User: The target is a TOBE domain-containing protein from Candidatus Competibacteraceae.

Target sequence: MRISTRNQFKGQATVLRIGPVNADVSVDIGGGDQIDALVTTKSLESLGIRDGVEVYALVKASSVMIMSGSAPLKLSARNQLRGSVIHCKKGVINGEVTIQLPGGGTVTAIVTNESFDGLELKEGVEAIAVFKSTSVMLGVES

Starting nanobody, numbered sequentially rather than by an antibody scheme: DVQLQESGGGLVQAGGSLRLSCAASGSTLSDAVVGWWRQAPGKEREFVARITPDEPISLADSVKGRFTISIDSAENTLALQMNRLKPEDTAVYYCFAKEFRMYWGQGTQVTVSS

Co-folded model of the target and the binder:
């Protein structure tokens, strides 16, 4: 482990748009899923991220929301990854939920205990991990 | 909901031309980010070309001056015109369309004989 971020995904980048300030990137993480990241154009350039480059997409567990897989909302957040709960544990104030994706990766979220109970989270439940493209950091091998 | 189907692949002599087409249903291609990637046997996928609305066309350096990408809005198809083909252009060509999600076609084989 080279960075403490709970969610790390490896895949090839497609540069969707390069604006004057921000760039929009899609990372193919397998299993029919992708992660969209909105990063600064300068960081894209300094990291050498071009179409086809292998990147890591990093997301804090505290930036991930969990949505019901059985009665989902339509959301503007660009990252919505469906999977099955494989681990969940309530803490004193917050709960931790891990979802397994079709491509074999996992997503971990930190949620309030109220949300944990209200969503009836337990192993085997279908759930959707939701996070904004602005909450995704991109990295490359050094 | 979105489905992409490539066509136009085949066998061609070096120096020849092919036109690939990608028909879309469930998506309006002129509103999406669309393009082509290719994969030769035993190699990683390689970027070929991309159209982003209101931006200049993006082409891989290896195909600049030889390939042209365009959208036919009336037919809702994406085209890749490939000229002066080389044996190294031999690959399975995949179209993609990105709206909210990324969609891929199943691929069409292009084989360039020397």
């Amino acid at each position: 482990m080279r960075i403490s971020t709970r969610n790390q995904f490896k895949g090839q980048a497609t540069v969707l748009r390069i604006g004057p300030v921000n760039a929009d990137v899609s990372v193919d993480i397998g299993g029919g899923d992708q992660i969209d990241a909105l990063v600064t154009t300068k960081s894209l350039e300094s990291l050498g991220i071009r179409d086809g480059v292998e990147v890591y997409a990093l997301v804090k567990a505290s930036s991930v929301m969990i949505m019901s897989g059985s009665a989902p909302l339509k959301l503007s957040a660009r990252n919505q990854l469906r999977g099955s709960v494989i681990h969940c544990k309530k803490g004193v104030i917050n709960g931790e939920v891990t979802i397994q994706l079709p491509g074999g990766g996992t997503v971990t979220a930190i949620v309030t205990n109220e949300s944990f109970d209200g969503l009836e989270l337990k192993e085997g439940v279908e759930a959707i991990a939701v996070f904004k493209s602005t909450s995704v950091m991109l990295g490359v091998e050094s | 909901d979105v489905q992409l189907q490539e066509s136009g692949g085949g066998l061609v002599q070096a120096g020849g031309s092919l036109r690939l087409s990608c028909a879309a249903s469930g998506s309006t291609l002129s509103d999406a980010v669309v393009g082509w990637w290719r994969q030769a046997p035993g190699k990683e996928r390689e970027f070929v070309a991309r159209i982003t609305p209101d931006e200049p066309i993006s082409l891989a350096d290896s195909v600049k001056g030889r390939f042209t990408i365009s959208i036919d809005s009336a037919e809702n198809t994406l085209a890749l015109q490939m000229n002066r083909l080389k044996p190294e252009d031999t690959a399975v060509y995949y179209c993609f369309a990105k709206e909210f999600r990324m969609y891929w076609g199943q691929g069409t084989q292009v084989t360039v004989s020397s």

Expert: All structures and outcomes here are computed, not measured by experiment.

User: The first trial makes S58T, F100Y and R101Y. Binder S58 grazes target D51, F100 rests against target R78, and R101 brushes target Q34 and Q80. Is my colleague right to expect poorer binding?

Expert: No, predicted binding is stronger, and this becomes the current lead. Y100 keeps the R78 contact and adds hydrogen bonds to target Q80 and the A77 backbone. T58 still grazes D51, and Y101 makes no lasting contact. The added hydroxyl at 100 plausibly helps, though no mutation is isolated.

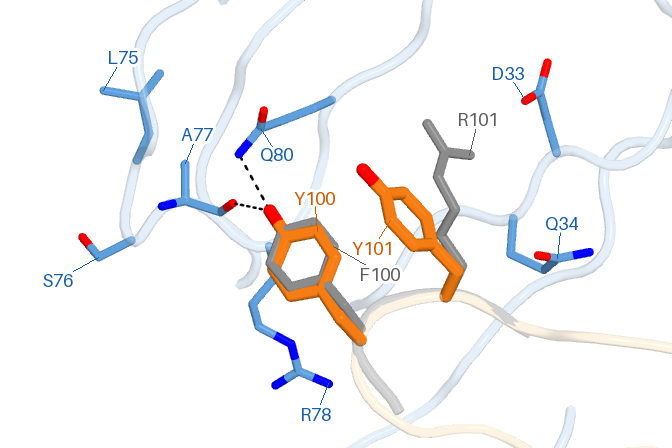
F100Y and R101Y near target Q34, A77, R78 and Q80, with old side chains gray, new ones orange and target residues blue. These views use one predicted model apiece and draw its polar contacts as dashes; a bond that most other predictions lack is treated as absent in the text.

User: In CDR2, T52 hydrogen-bonds to the target's L16 backbone and touches its R17, which P53's backbone also bonds to. In CDR3, F96 touches target T14. Would T52H, P53L and F96L make the complex more or less stable?

Expert: Much less stable than the current lead, by prediction, with no reliable pose. Histidine may not fit where threonine does, and losing proline may loosen the loop.

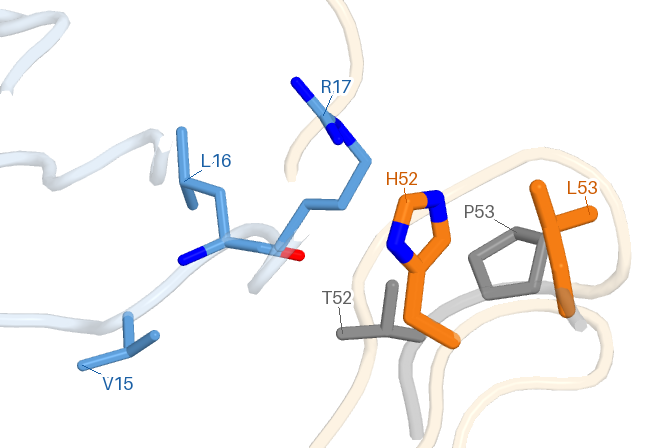
T52H and P53L beside target V15, L16 and R17.

User: Binder R50 bonds to the target's V15 backbone and forms a salt bridge with its D51, which T58 grazes. E55 pairs with target R17 and bonds to the I18 backbone. True or false: R50L, E55F and T58R weaken binding.

Expert: True, predicted binding is far weaker, and the nanobody finds no convincing placement. Leucine and phenylalanine cannot supply those polar bonds, a likely cause.

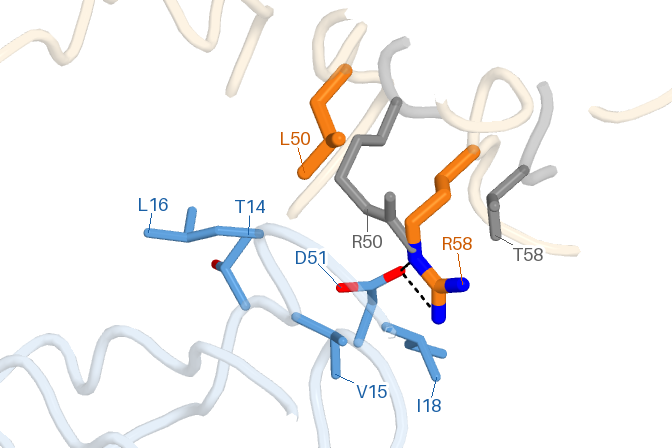
R50L and T58R near target V15, I18 and D51.

User: P53A, E55R and M102P: good idea or bad? P53 and E55 engage target R17, and CDR3's M102 lies against target Q34.

Expert: Bad; predicted affinity drops sharply, and the docking is uncertain. Arginine at 55 may repel R17, while proline could distort CDR3.

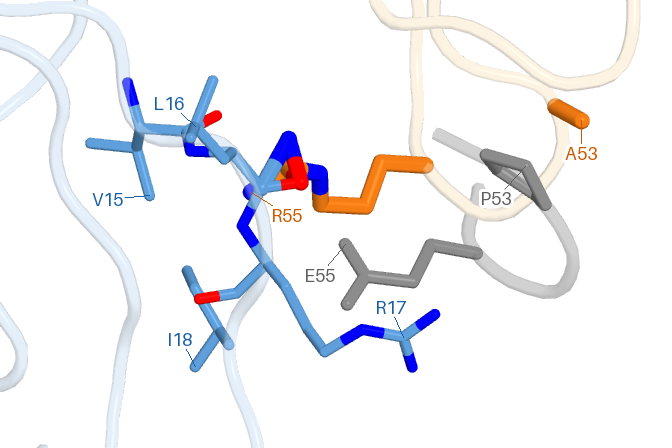
E55R and P53A near target R17 and I18.

User: Describe binding with T52Y, E55D and T58S. The original residues meet target L16 and R17, R17 and I18, and D51, respectively.

Expert: It is predicted to be far weaker than the current lead's, without a trustworthy pose. S58 merely restores the starting residue, so tyrosine's bulk or aspartate's shorter reach seems more suspect.

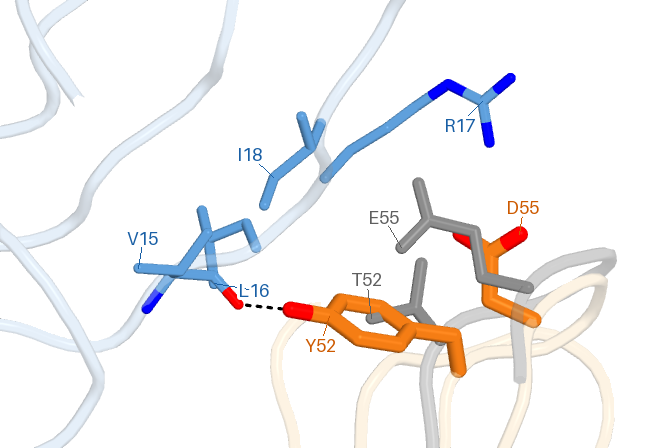
T52Y and E55D beside target L16, R17 and I18.

User: Binder R50 and T52 hold the target's V15 and L16 backbone, and Y100 bonds to its A77 and Q80. My colleague expects R50L, T52I and Y100H to bind worse. Correct?

Expert: Yes, far worse in the prediction, and no clear arrangement emerges. Exposed backbone needs polar partners, which leucine and isoleucine side chains cannot provide.

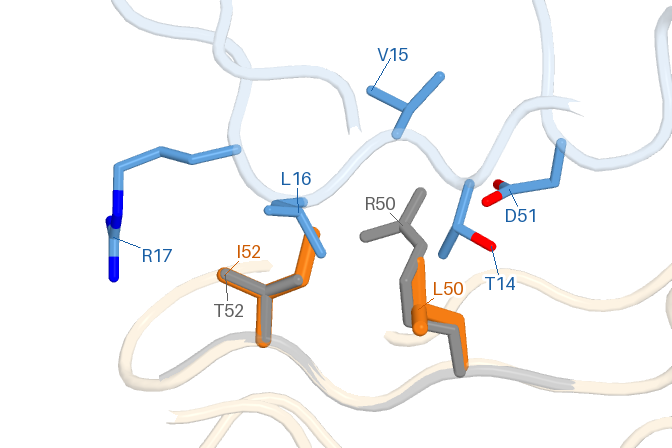
R50L and T52I, overlaid on the earlier design's pose, near target V15, L16 and D51.

User: Would R50K, P53E and Y100E raise or lower stability? They alter residues touching target V15 and D51, R17, and A77, R78 and Q80, respectively.

Expert: Predicted stability falls steeply, leaving the pose unresolved. Lysine keeps the charge but may not bridge V15 and D51 as arginine does. Either glutamate could also be responsible.

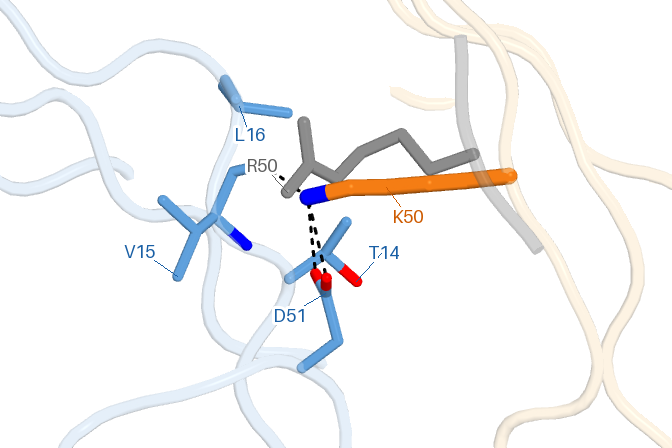
R50K near target V15 and D51.

User: True or false: R50G, T52I and T58I weaken binding. Those positions meet target V15, L16, R17 and D51.

Expert: True, by a wide predicted margin, with no dependable binding mode. Glycine removes arginine's side chain and isoleucine lacks threonine's hydroxyl, probably undoing the grip on the target strand.

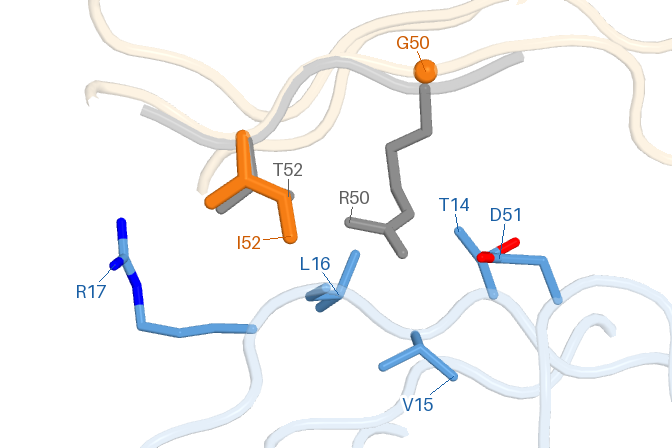
T52I and R50G, overlaid on the earlier design's pose, near target V15, L16 and D51.

User: T52N, P53L and Y100F: good or bad? T52 and P53 bond to target L16 and R17, and Y100 to target A77 and Q80.

Expert: Bad; computed affinity falls a long way. N52 only skims L16 and R17, L53 has no persistent contact, and binder E55 loses its bond to target I18. F100 lies against A77, R78 and Q80 without hydrogen bonding. Even a polar replacement at 52 fails here to preserve CDR2's network.

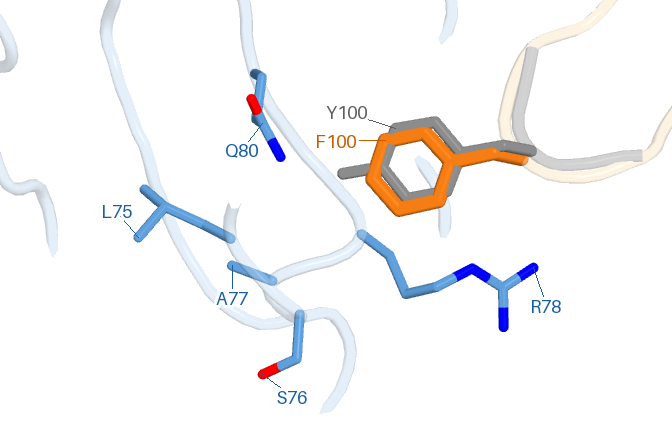
Y100F beside target A77, R78 and Q80.

User: Describe binding with V33Y, R50W and E55W. CDR1's V33 touches target L16, while binder R50 and E55 pair with target D51 and R17.

Expert: It is predicted to be much weaker, with no credible pose. The large rings may crowd the interface, and neither salt bridge can form.

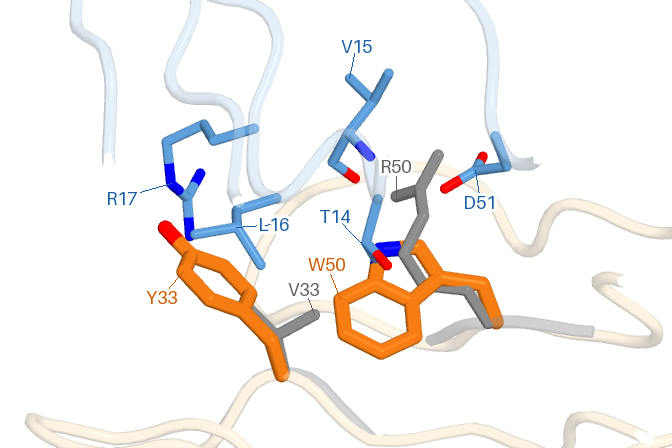
R50W and V33Y, overlaid on the earlier design's pose, near target V15, L16 and D51.

User: CDR3's K98 touches target L16 and pairs with D36, but sits near the target's positive R78. T52 bonds to L16, and T58 grazes D51. Does T52I, T58A and K98R mean poorer binding, as my colleague thinks?

Expert: Yes, far poorer as modelled, and the placement is doubtful. Position 52 loses its hydroxyl, and arginine would retain any repulsion from R78.

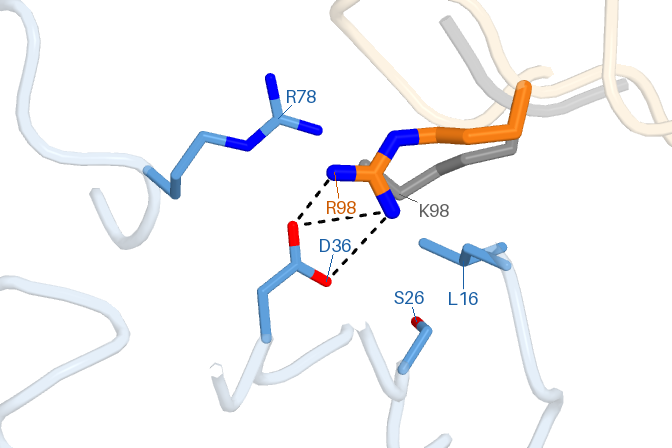
K98R among target L16, D36 and R78.

User: Would T52F, P53Y and K98R give a more or less stable complex? The first two positions meet target L16 and R17, the third L16 and D36.

Expert: Far less stable, the prediction says, with no settled pose. Adjacent aromatic rings may overfill CDR2's space, so arginine's own effect is unclear.

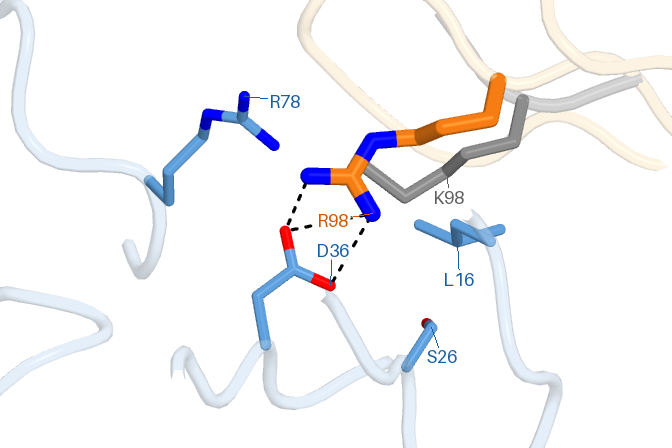
K98R near target L16, S26, D36 and R78.

User: V33, F96 and Y100 lie against target L16, T14 and R78, respectively. True or false: V33N, F96I and Y100L weaken binding.

Expert: True, predicted binding is much weaker and the orientation uncertain, even with CDR2 untouched. Asparagine may suit hydrophobic L16 poorly, and the others give up aromatic surface.

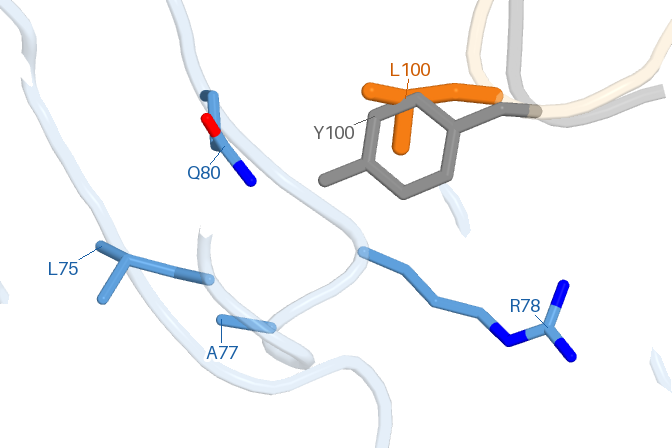
Y100L near target A77, R78 and Q80.

User: E55Q, K98Y and M102F: good or bad? E55 and K98 form salt bridges with target R17 and D36, and M102 touches target Q34.

Expert: Good; predicted affinity rises greatly, and this becomes the current lead, with the earlier three mutations retained. Q55 loses the salt bridge but still touches R17 and bonds to target I18. Y98 lies against L16 and D36 and hydrogen-bonds to D36, without placing positive charge near R78. F102 covers target T14, S26 and Q34, and its backbone bonds to Q34.

Binder F96 loses its T14 contact, and Y100 its bonds to A77 and Q80. Broader packing and less repulsion probably outweigh these losses, though the credit cannot be divided.

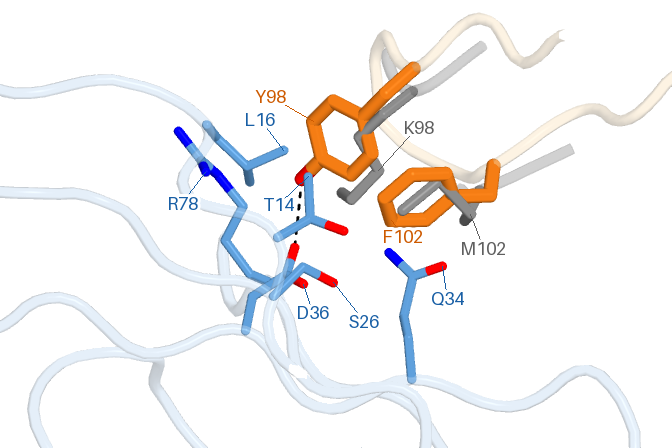
K98Y and M102F among target T14, L16, S26, Q34, D36 and R78.

User: Describe binding with V33F, T52S and Y98H. All three original residues contact target L16; T52 also touches R17, and Y98 D36.

Expert: It is predicted to be far weaker than the current lead's. F33 reaches L16 and R17, S52 keeps the L16 bond but loses R17, and H98 retains L16 and the D36 bond but packs less. Binder F96 regains T14, and Y100 bonds to the target's L75 and A77 backbone.

However, P53 loses its R17 bond, binder R50 its packing against D51, and binder D61 its salt bridge with target R50. The nanobody may shift at CDR2's expense.

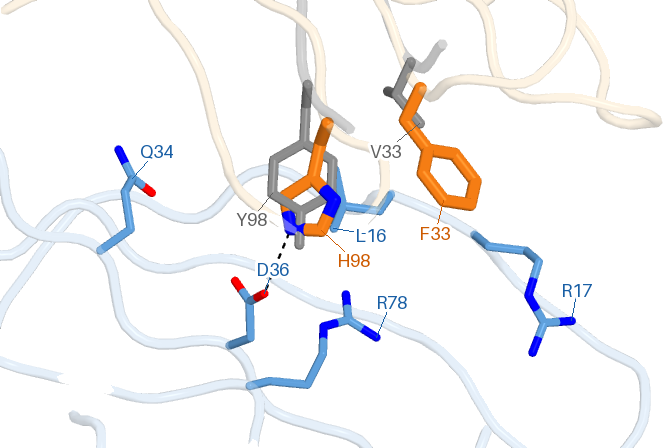
Y98H and V33F near target L16, R17 and D36.

User: My colleague expects poorer binding from T52V, Y98K and F102M. T52 and Y98 bond to target L16 and D36, and F102 covers T14, S26 and Q34. Is that so?

Expert: Yes, predicted binding is far poorer, with no reliable pose. K98 and M102 are compatible with a pose in earlier designs, casting suspicion on valine, which has threonine's shape without its hydroxyl.

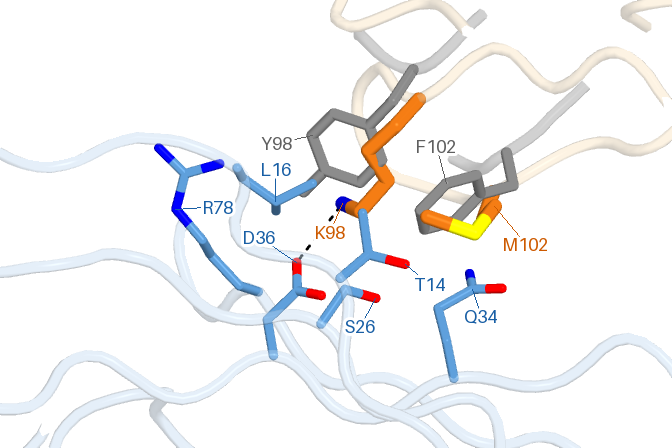
F102M and Y98K near target T14, L16, Q34 and D36.

User: Which design is best overall, and what does this target want?

Expert: The best carries E55Q, S58T, K98Y, F100Y, R101Y and M102F. Its predicted binding far exceeds the starting design's, and its interface is confidently modelled.

Final sequence: DVQLQESGGGLVQAGGSLRLSCAASGSTLSDAVVGWWRQAPGKEREFVARITPDQPITLADSVKGRFTISIDSAENTLALQMNRLKPEDTAVYYCFAYEYYFYWGQGTQVTVSS

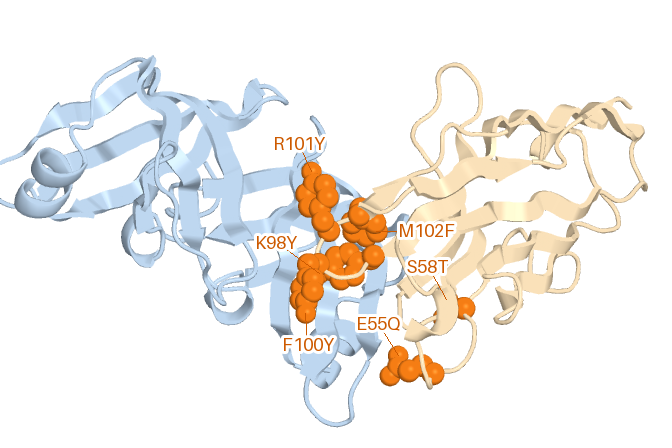
The final complex, with target pale blue, binder pale orange and changed side chains as orange spheres.

The predictions favor polar partners for the target's V15 to I18 stretch: binder R50, which also pairs with target D51, a small hydroxyl-bearing T52, a rigid P53, and Q55, which need not be charged. They also favor compact V33 against target L16, neutral Y98 reaching D36, and aromatic F102 over T14, S26 and Q34. Framework W37 and F47 add packing against target Q12, G52 and D51.

They disfavor bulky or nonpolar replacements at binder 50, 52 and 55, and possibly positive charge near target R17 or R78. Every variant altering binder R50, T52 or P53 fares far worse, though always alongside other mutations.